# Nanobody substitutions against a Lachnospiraceae thioredoxin-like protein

Target, a thioredoxin-like protein from Lachnospiraceae: MQVTLIVLFAHWCPKCNMMMPVVDEIEEVYKEQLEVVRIDIEKETEIAKDYSIQIVPTFVIMKQGNEVMRMAGIIGEEILKKRIETVIGK

Starting nanobody, numbered sequentially like the target: QVQLVESGGGLVQAGGSLRLSCAVSGRTDSMLGMGWFRQAPGKEREFVATIRLLGPKILYADSVKGRFTISRDTAKNMVFLQMNSLKIEDTALYYCAVRYIEGPSGGESRVLETYWGQGTQVTVSS

This is the structural model for those sequences.
């Protein structure tokens, strides 16, 4: 099954900067089961407005074209990994 | 490689109904939305209906609300447009579109890309 982690961020956002190393680790660990997509909301301004993104960082887990989970702000690495594993079926 | 194949267009009397279909092949990951647009002769392409997949929502142009219904079949990767109470002004070339997140790997942001079908003609006669 195809699973995507979408990370919406802004370069001015300190919390986003704190979370990027966690995202990088997750991308490497789950690279065969998970696609990671980083969206700069300053470059993609219509996404923030059209998709109701008000807080960065926002993490969205998509499975087969459906949003199955959404989280925002600072998320612990183990919590984020566990939620990803639940969606990919580990 | 993403490919879109529309079908279901044709000639129909005013007040009639028609159902458009669009089969999407290739990738299913990173898809953000599916929708229908139309272009009448001498006019700009205009929005008809969309299903947003991120923060999911169905949206319609005011001109078609209550008459048209968009739906999808996730298993078959298809999107449909049921068109009821058709009017002469609905005559247009109807395009299926899908939106994906695309871009370089390695920590850079991705961008929205839209893929379009070739279009299917809908002609409404009096």
């Amino acid at each position: 099954m195809q699973v995507t982690l979408i990370v919406l961020f802004a370069h001015w956002c300190p919390k986003c900067n704190m979370m990027m190393p966690v995202v990088d680790e997750i991308e490497e660990v789950y690279k065969e089961q998970l696609e990671v997509v980083r969206i700069d909301i300053e470059k993609e301004t219509e996404i923030a407005k059209d998709y109701s993104i008000q807080i960065v960082p926002t993490f969205v887990i998509m499975k087969q074209g459906n949003e199955v989970m959404r989280m925002a702000g600072i998320i612990g690495e183990e919590i984020l990994k566990k939620r990803i594993e639940t969606v990919i079926g580990k | 490689q993403v490919q879109l194949v529309e079908s279901g267009g044709g000639l129909v009397q005013a007040g009639g109904s028609l159902r458009l279909s669009c089969a999407v092949s290739g990738r299913t990951d990173s898809m953000l939305g599916m929708g229908w647009f139309r272009q009448a002769p001498g006019k700009e392409r205009e929005f008809v209906a969309t299903i947003r997949l991120l923060g999911p929502k169905i949206l319609y142009a005011d001109s078609v609300k209550g008459r048209f219904t968009i739906s999808r079949d996730t298993a078959k990767n298809m999107v449909f447009l049921q068109m009821n109470s058709l009017k002469i002004e609905d005559t247009a070339l109807y395009y299926c579109a899908v939106r994906y997140i695309e871009g370089p790997s390695g920590g850079e942001s991705r961008v929205l890309e839209t893929y379009w079908g070739q279009g299917t003609q809908v002609t409404v006669s009096s």

All structures and binding outcomes here are computer predictions, not measurements.

## The target's V37 strand and Q64 loop

Carrying L53F/R110H, the nanobody is predicted to bind far more strongly than the starting design, which has no reliable docked position. In CDR3, H110 rests on target V37 and hydrogen-bonds to the backbone of target R38, partly through its own main chain. In CDR2, F53 only grazes target M62, G65 and E67. Neither substitution can be credited alone, and both are kept.

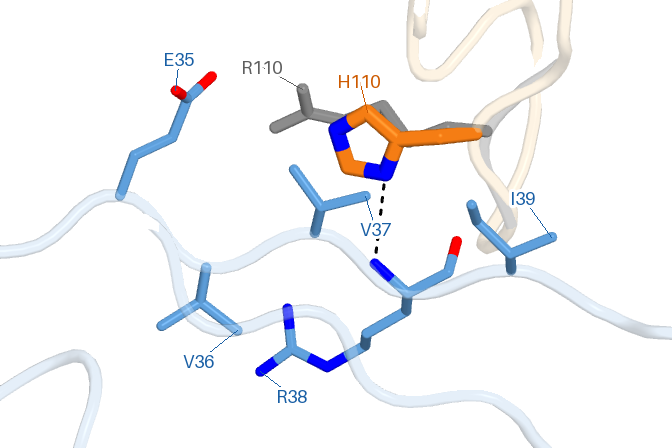
R110H beside target E35 through I39, with the old side chain gray, the new one orange and target residues blue. The close-ups each come from a single predicted structure, whose polar contacts are dashed; the description keeps to bonds found in a majority of the models.

T28L is expected to improve binding and is carried forward. In CDR1, threonine makes no lasting contact, whereas leucine lies against target Q64. Neighboring binder D29 settles onto target T4 and M62, hydrogen-bonds to the Q64 backbone and escapes the like charge of E35. Leucine may therefore help by repositioning its loop.

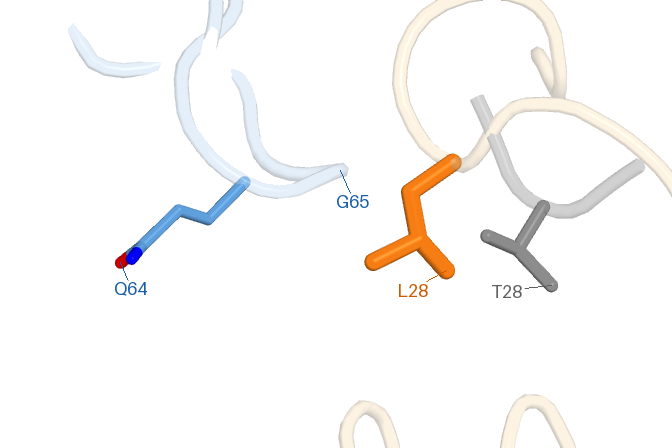
T28L with target Q64 and G65.

I101L appears to impair predicted binding and is dropped. This CDR3 isoleucine spans target I6, V37 and I39, but leucine reaches only I39, and binder R99 loses its salt bridge to target E44. The two side chains are isomers, so this hydrophobic patch probably selects for shape.

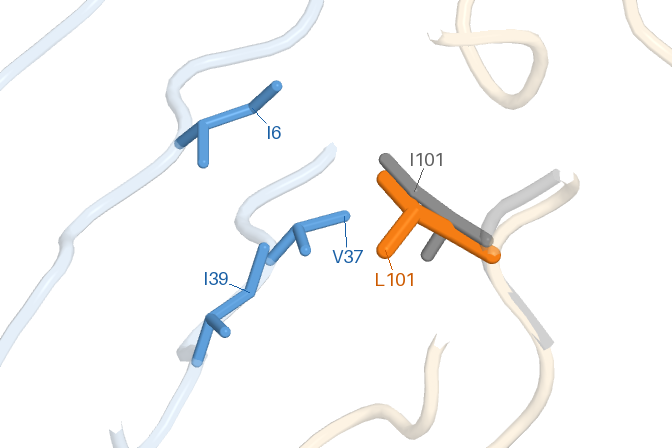
I101L with target I6, V37 and I39.

H110W makes the modelled binding much worse, so histidine stays. Tryptophan keeps the main-chain bond to target R38 and packs against E35, V37 and R38, but lacks histidine's additional bond to the R38 backbone. Binder S109 also leaves target F9. The larger ring seems a poor trade for a well-placed polar group.

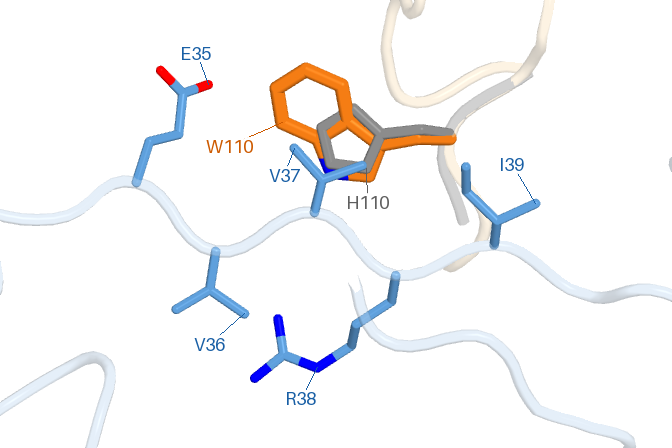
H110W along target E35 through I39.

## The surfaces around target Y51 and V37

The S30F/G55A mutant is computed to bind more strongly and becomes the best design so far. In CDR1, F30 covers target E35 and V37, where serine had no stable contact. In CDR2, A55 retains glycine's backbone hydrogen bond to target E67 and adds a methyl group against Y51. Binder L54 also gains target M62. Either substitution could be helping by burying nonpolar surface.

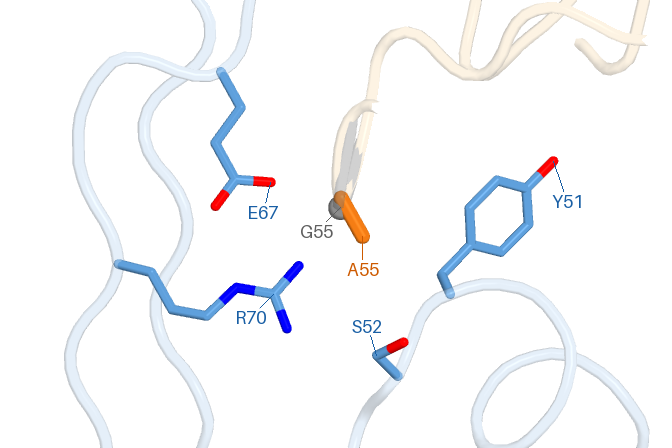
G55A with target Y51, S52, E67 and R70.

With L28I/L32Y, the binder is probably far weaker than the best design so far, and the model cannot place it reliably. Both CDR1 leucines are retained: L28 skims target Q64 and G65, while L32 sits against Y51. Tyrosine may be too bulky there, but the pair does not separate the effects.

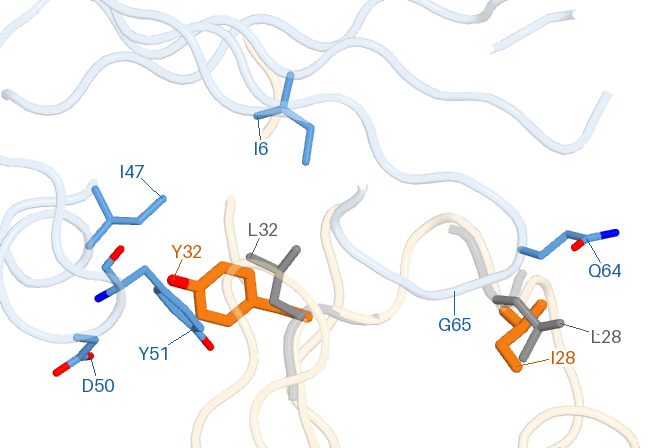
L32Y and L28I overlaid on the earlier pose, with target I6, I47, D50, Y51, Q64 and G65.

F53I/I101G is expected to weaken binding greatly, leaving no dependable pose, and is set aside. In the best design so far, F53 pairs its backbone with target E67, and I101 covers target I6 and V37. Glycine has no side chain to fill that patch, a plausible cost given I101L, although F53I may contribute too.

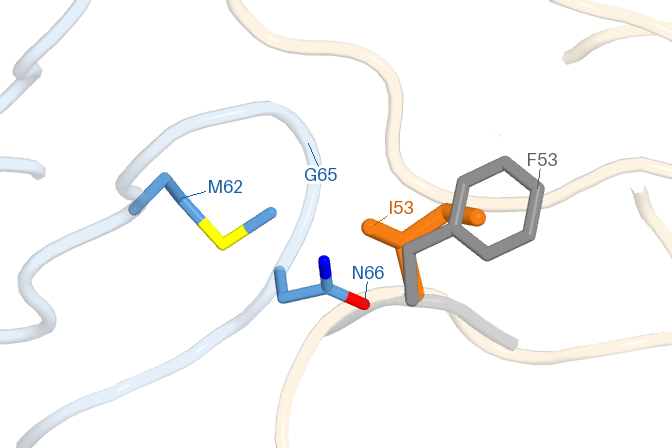
F53I overlaid on the earlier pose, with target M62, G65 and N66.

L28H/L32Q appears to impair predicted binding severely, again without a settled pose, and is not kept. Polar side chains replace the leucines beside target Q64 and Y51. Position 32 may need leucine's particular size and nonpolar surface, but both mutants that probe it also alter position 28.

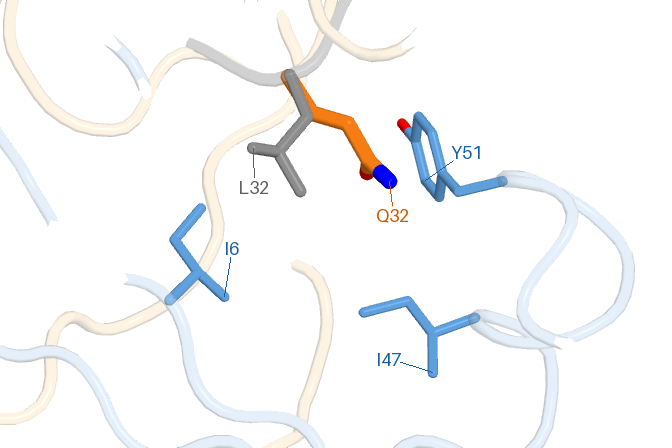
L32Q overlaid on the earlier pose, with target I6, I47 and Y51.

G33V/H110E makes the nanobody bind far worse in the model, with no trustworthy docking, and is discarded. G33 in CDR1 only brushes target Y51. Glutamate at 110 cannot normally donate a side-chain hydrogen bond to the target R38 backbone as histidine can, which may matter. Valine's share is unknown.

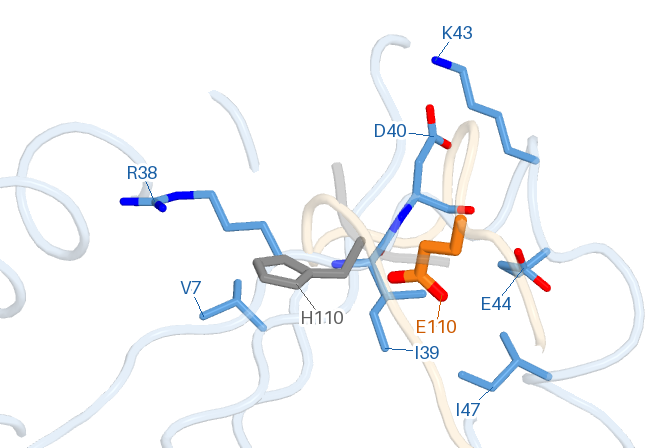
H110E overlaid on the earlier pose, with target V7, R38, I39, D40, K43, E44 and I47.

## CDR1 and CDR2 near target E35, Y51 and E67

The F30N/A55G mutant is computed to bind more weakly, so F30 and A55 remain. N30 loses target V37 and hardly reaches E35. G55 keeps the backbone bond to target E67 but gives up Y51. This mirrors S30F/G55A and supports the value of the added packing, without showing which position matters more.

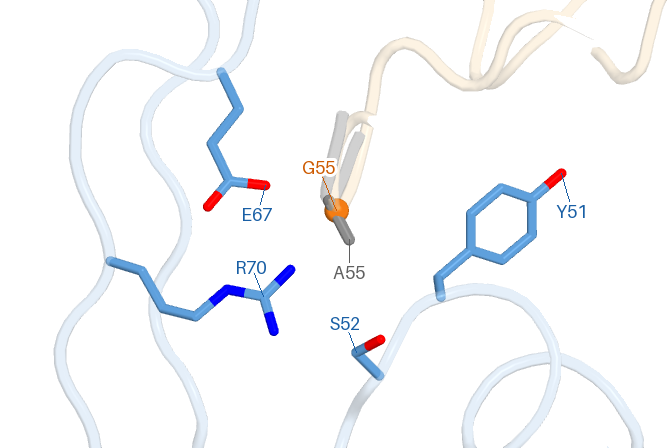
A55G with target Y51, S52, E67 and R70.

Carrying R27D/P56T, the binder is probably weaker than the best design so far, which stands. In CDR1, R27 forms a salt bridge with target E35, whereas aspartate merely grazes M1. In CDR2, threonine loses proline's packing on target E67. Binder R52 gains a salt bridge to target D50, evidently without compensating. The charge reversal near E35 or a looser CDR2 could be responsible.

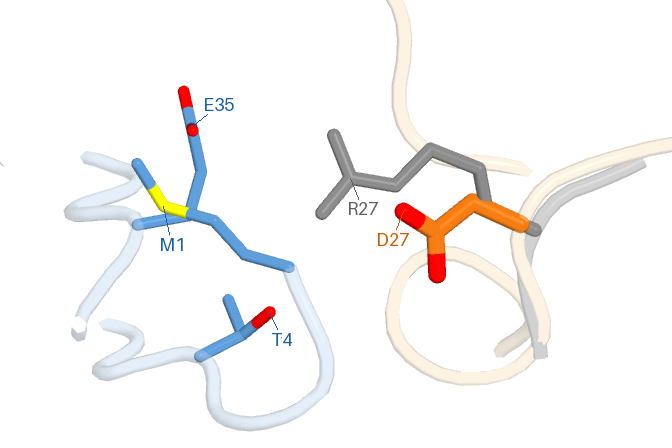
R27D with target M1, T4 and E35.

F30R/R52I is expected to weaken binding sharply and is rejected. R30 still touches target V37 and adds a salt bridge to E35. In CDR2, I52 stays against target Y51 but lacks arginine's hydrogen bond to the D50 backbone. Binder F53 and P56 lose their contacts with target E67, and A55 leaves Y51. This wider loosening of CDR2 may outweigh the new charge pair.

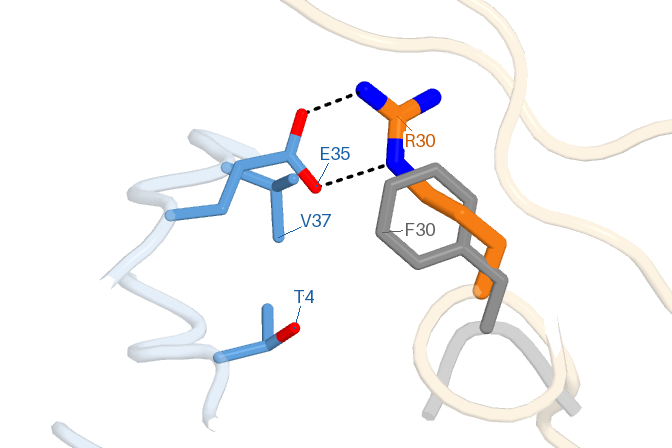
F30R with target T4, E35 and V37.

L32Y/L54I appears to impair predicted binding greatly, and both leucines stay. Y32 contacts target I47 in place of Y51. In CDR2, I54 keeps target V60 and M62 but trades Y51 for I6. Binder R52 also loses target D50 and Y51, and F53 its backbone bond to E67. The cluster around Y51 seems to come apart, though neither substitution is isolated.

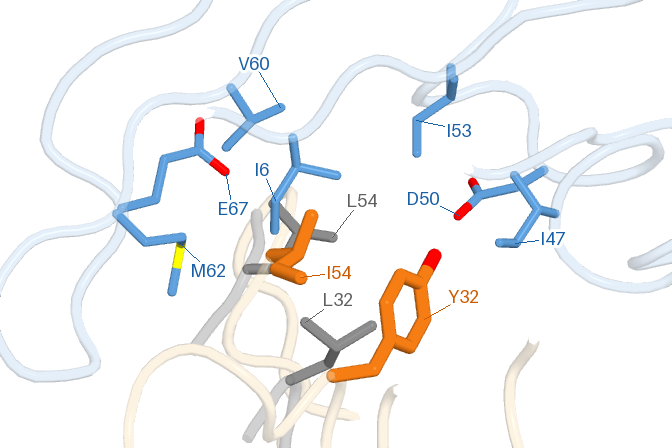
L54I and L32Y with target I6, I47, D50, I53, V60, M62 and E67.

## Polar contacts around target K43, Y51 and T4

F53V/E108Y makes the modelled binding worse and is not carried forward. V53 loses the backbone pairing with target E67, as though the side chain influences the loop's conformation. In CDR3, Y108 exchanges glutamate's salt bridge with target K43 for packing on M20 and R38 and a hydrogen bond to D24. Binder S109 leaves target F9. The new contacts apparently do not offset the losses.

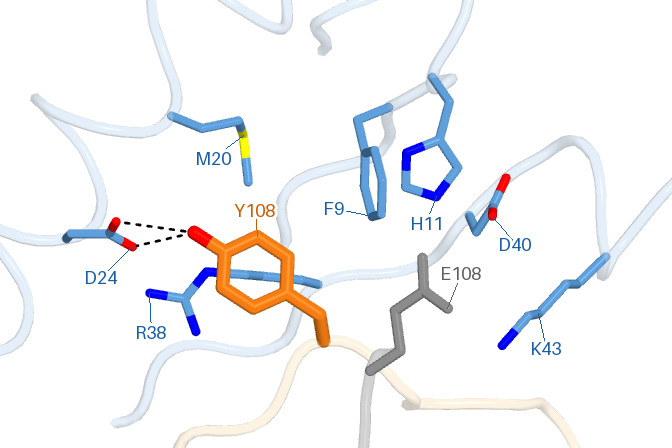
E108Y with target F9, H11, M20, D24, R38, D40 and K43.

The R27H/G33E mutant is computed to bind more strongly and becomes the best design so far. E33 packs on and hydrogen-bonds to target Y51, which glycine scarcely reached. Binder R99 switches its salt bridge from target E44 to D50, and I101 regains target I39. H27 only brushes target T4, so the former salt bridge to E35 is dispensable here. The contacts suggest E33 drives the gain, but it is not tested alone.

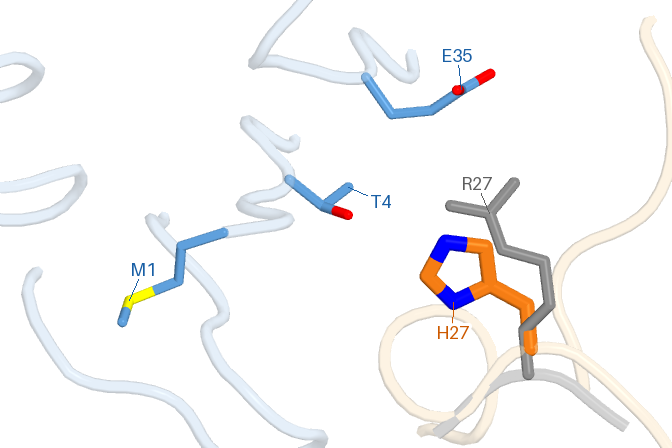
R27H with target M1, T4 and E35.

With D29E, the binder is probably about as strong as the best design so far, and aspartate stays. D29 packs on target T4 and M62 and hydrogen-bonds to T4 and the backbone of Q64 and G65. The longer glutamate only packs on target Q2 and T4. The contacts do not explain why losing those bonds costs so little.

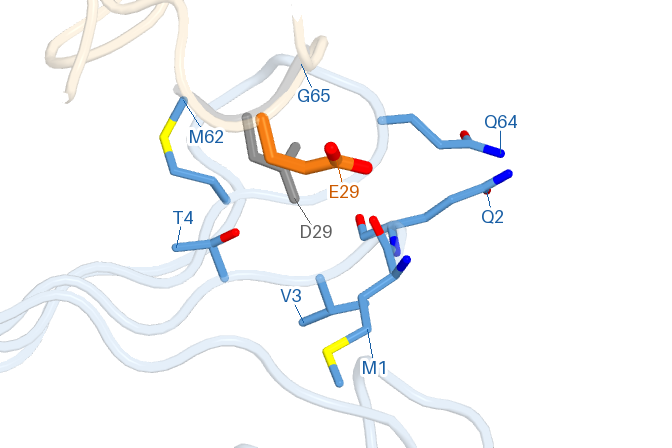
D29E with target M1 through T4, M62, Q64 and G65.

## The assembled interface

The best design overall carries R27H/T28L/S30F/G33E/L53F/G55A/R110H. It has a confidently modelled interface and is predicted to bind far better than the start.

Final sequence: QVQLVESGGGLVQAGGSLRLSCAVSGHLDFMLEMGWFRQAPGKEREFVATIRFLAPKILYADSVKGRFTISRDTAKNMVFLQMNSLKIEDTALYYCAVRYIEGPSGGESHVLETYWGQGTQVTVSS

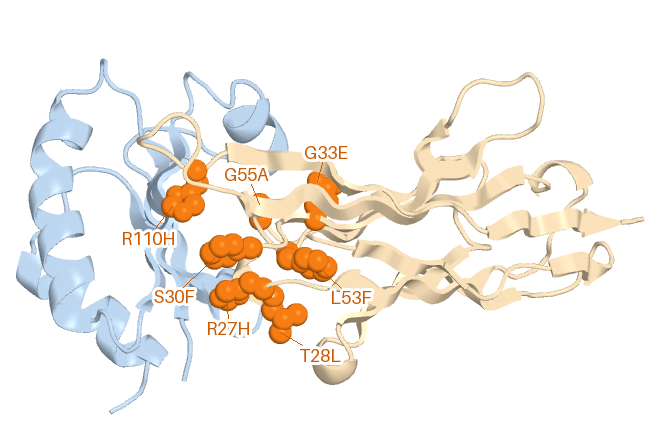
The final complex, with the target pale blue, the binder pale orange and side chains that differ from the start as orange spheres.

The predictions favor surrounding target Y51 with leucines at binder 32 and 54, a small alanine at 55, and polar partners: E33 bonds to the tyrosine, while R52 and R99 engage neighboring target D50. On the target's I6, V37 and I39 patch, they favor isoleucine at binder 101, flanked by aromatic F30 and a compact hydrogen-bonding histidine at 110. Leucine at binder 28 suits the target's Q64 loop, while position 29 accepts either acidic residue.

The favored designs also preserve backbone hydrogen bonds, from binder H110 to target R38 and from binder F53 and A55 to target E67. The clearest substitutions to avoid are I101L and H110W. Changes at binder 32, 52, 53 and 54 away from the final residues also deserve caution, though they are tested only in pairs. A new salt bridge or broader contact is not enough to improve predicted binding when the Y51 cluster or those backbone bonds are disturbed.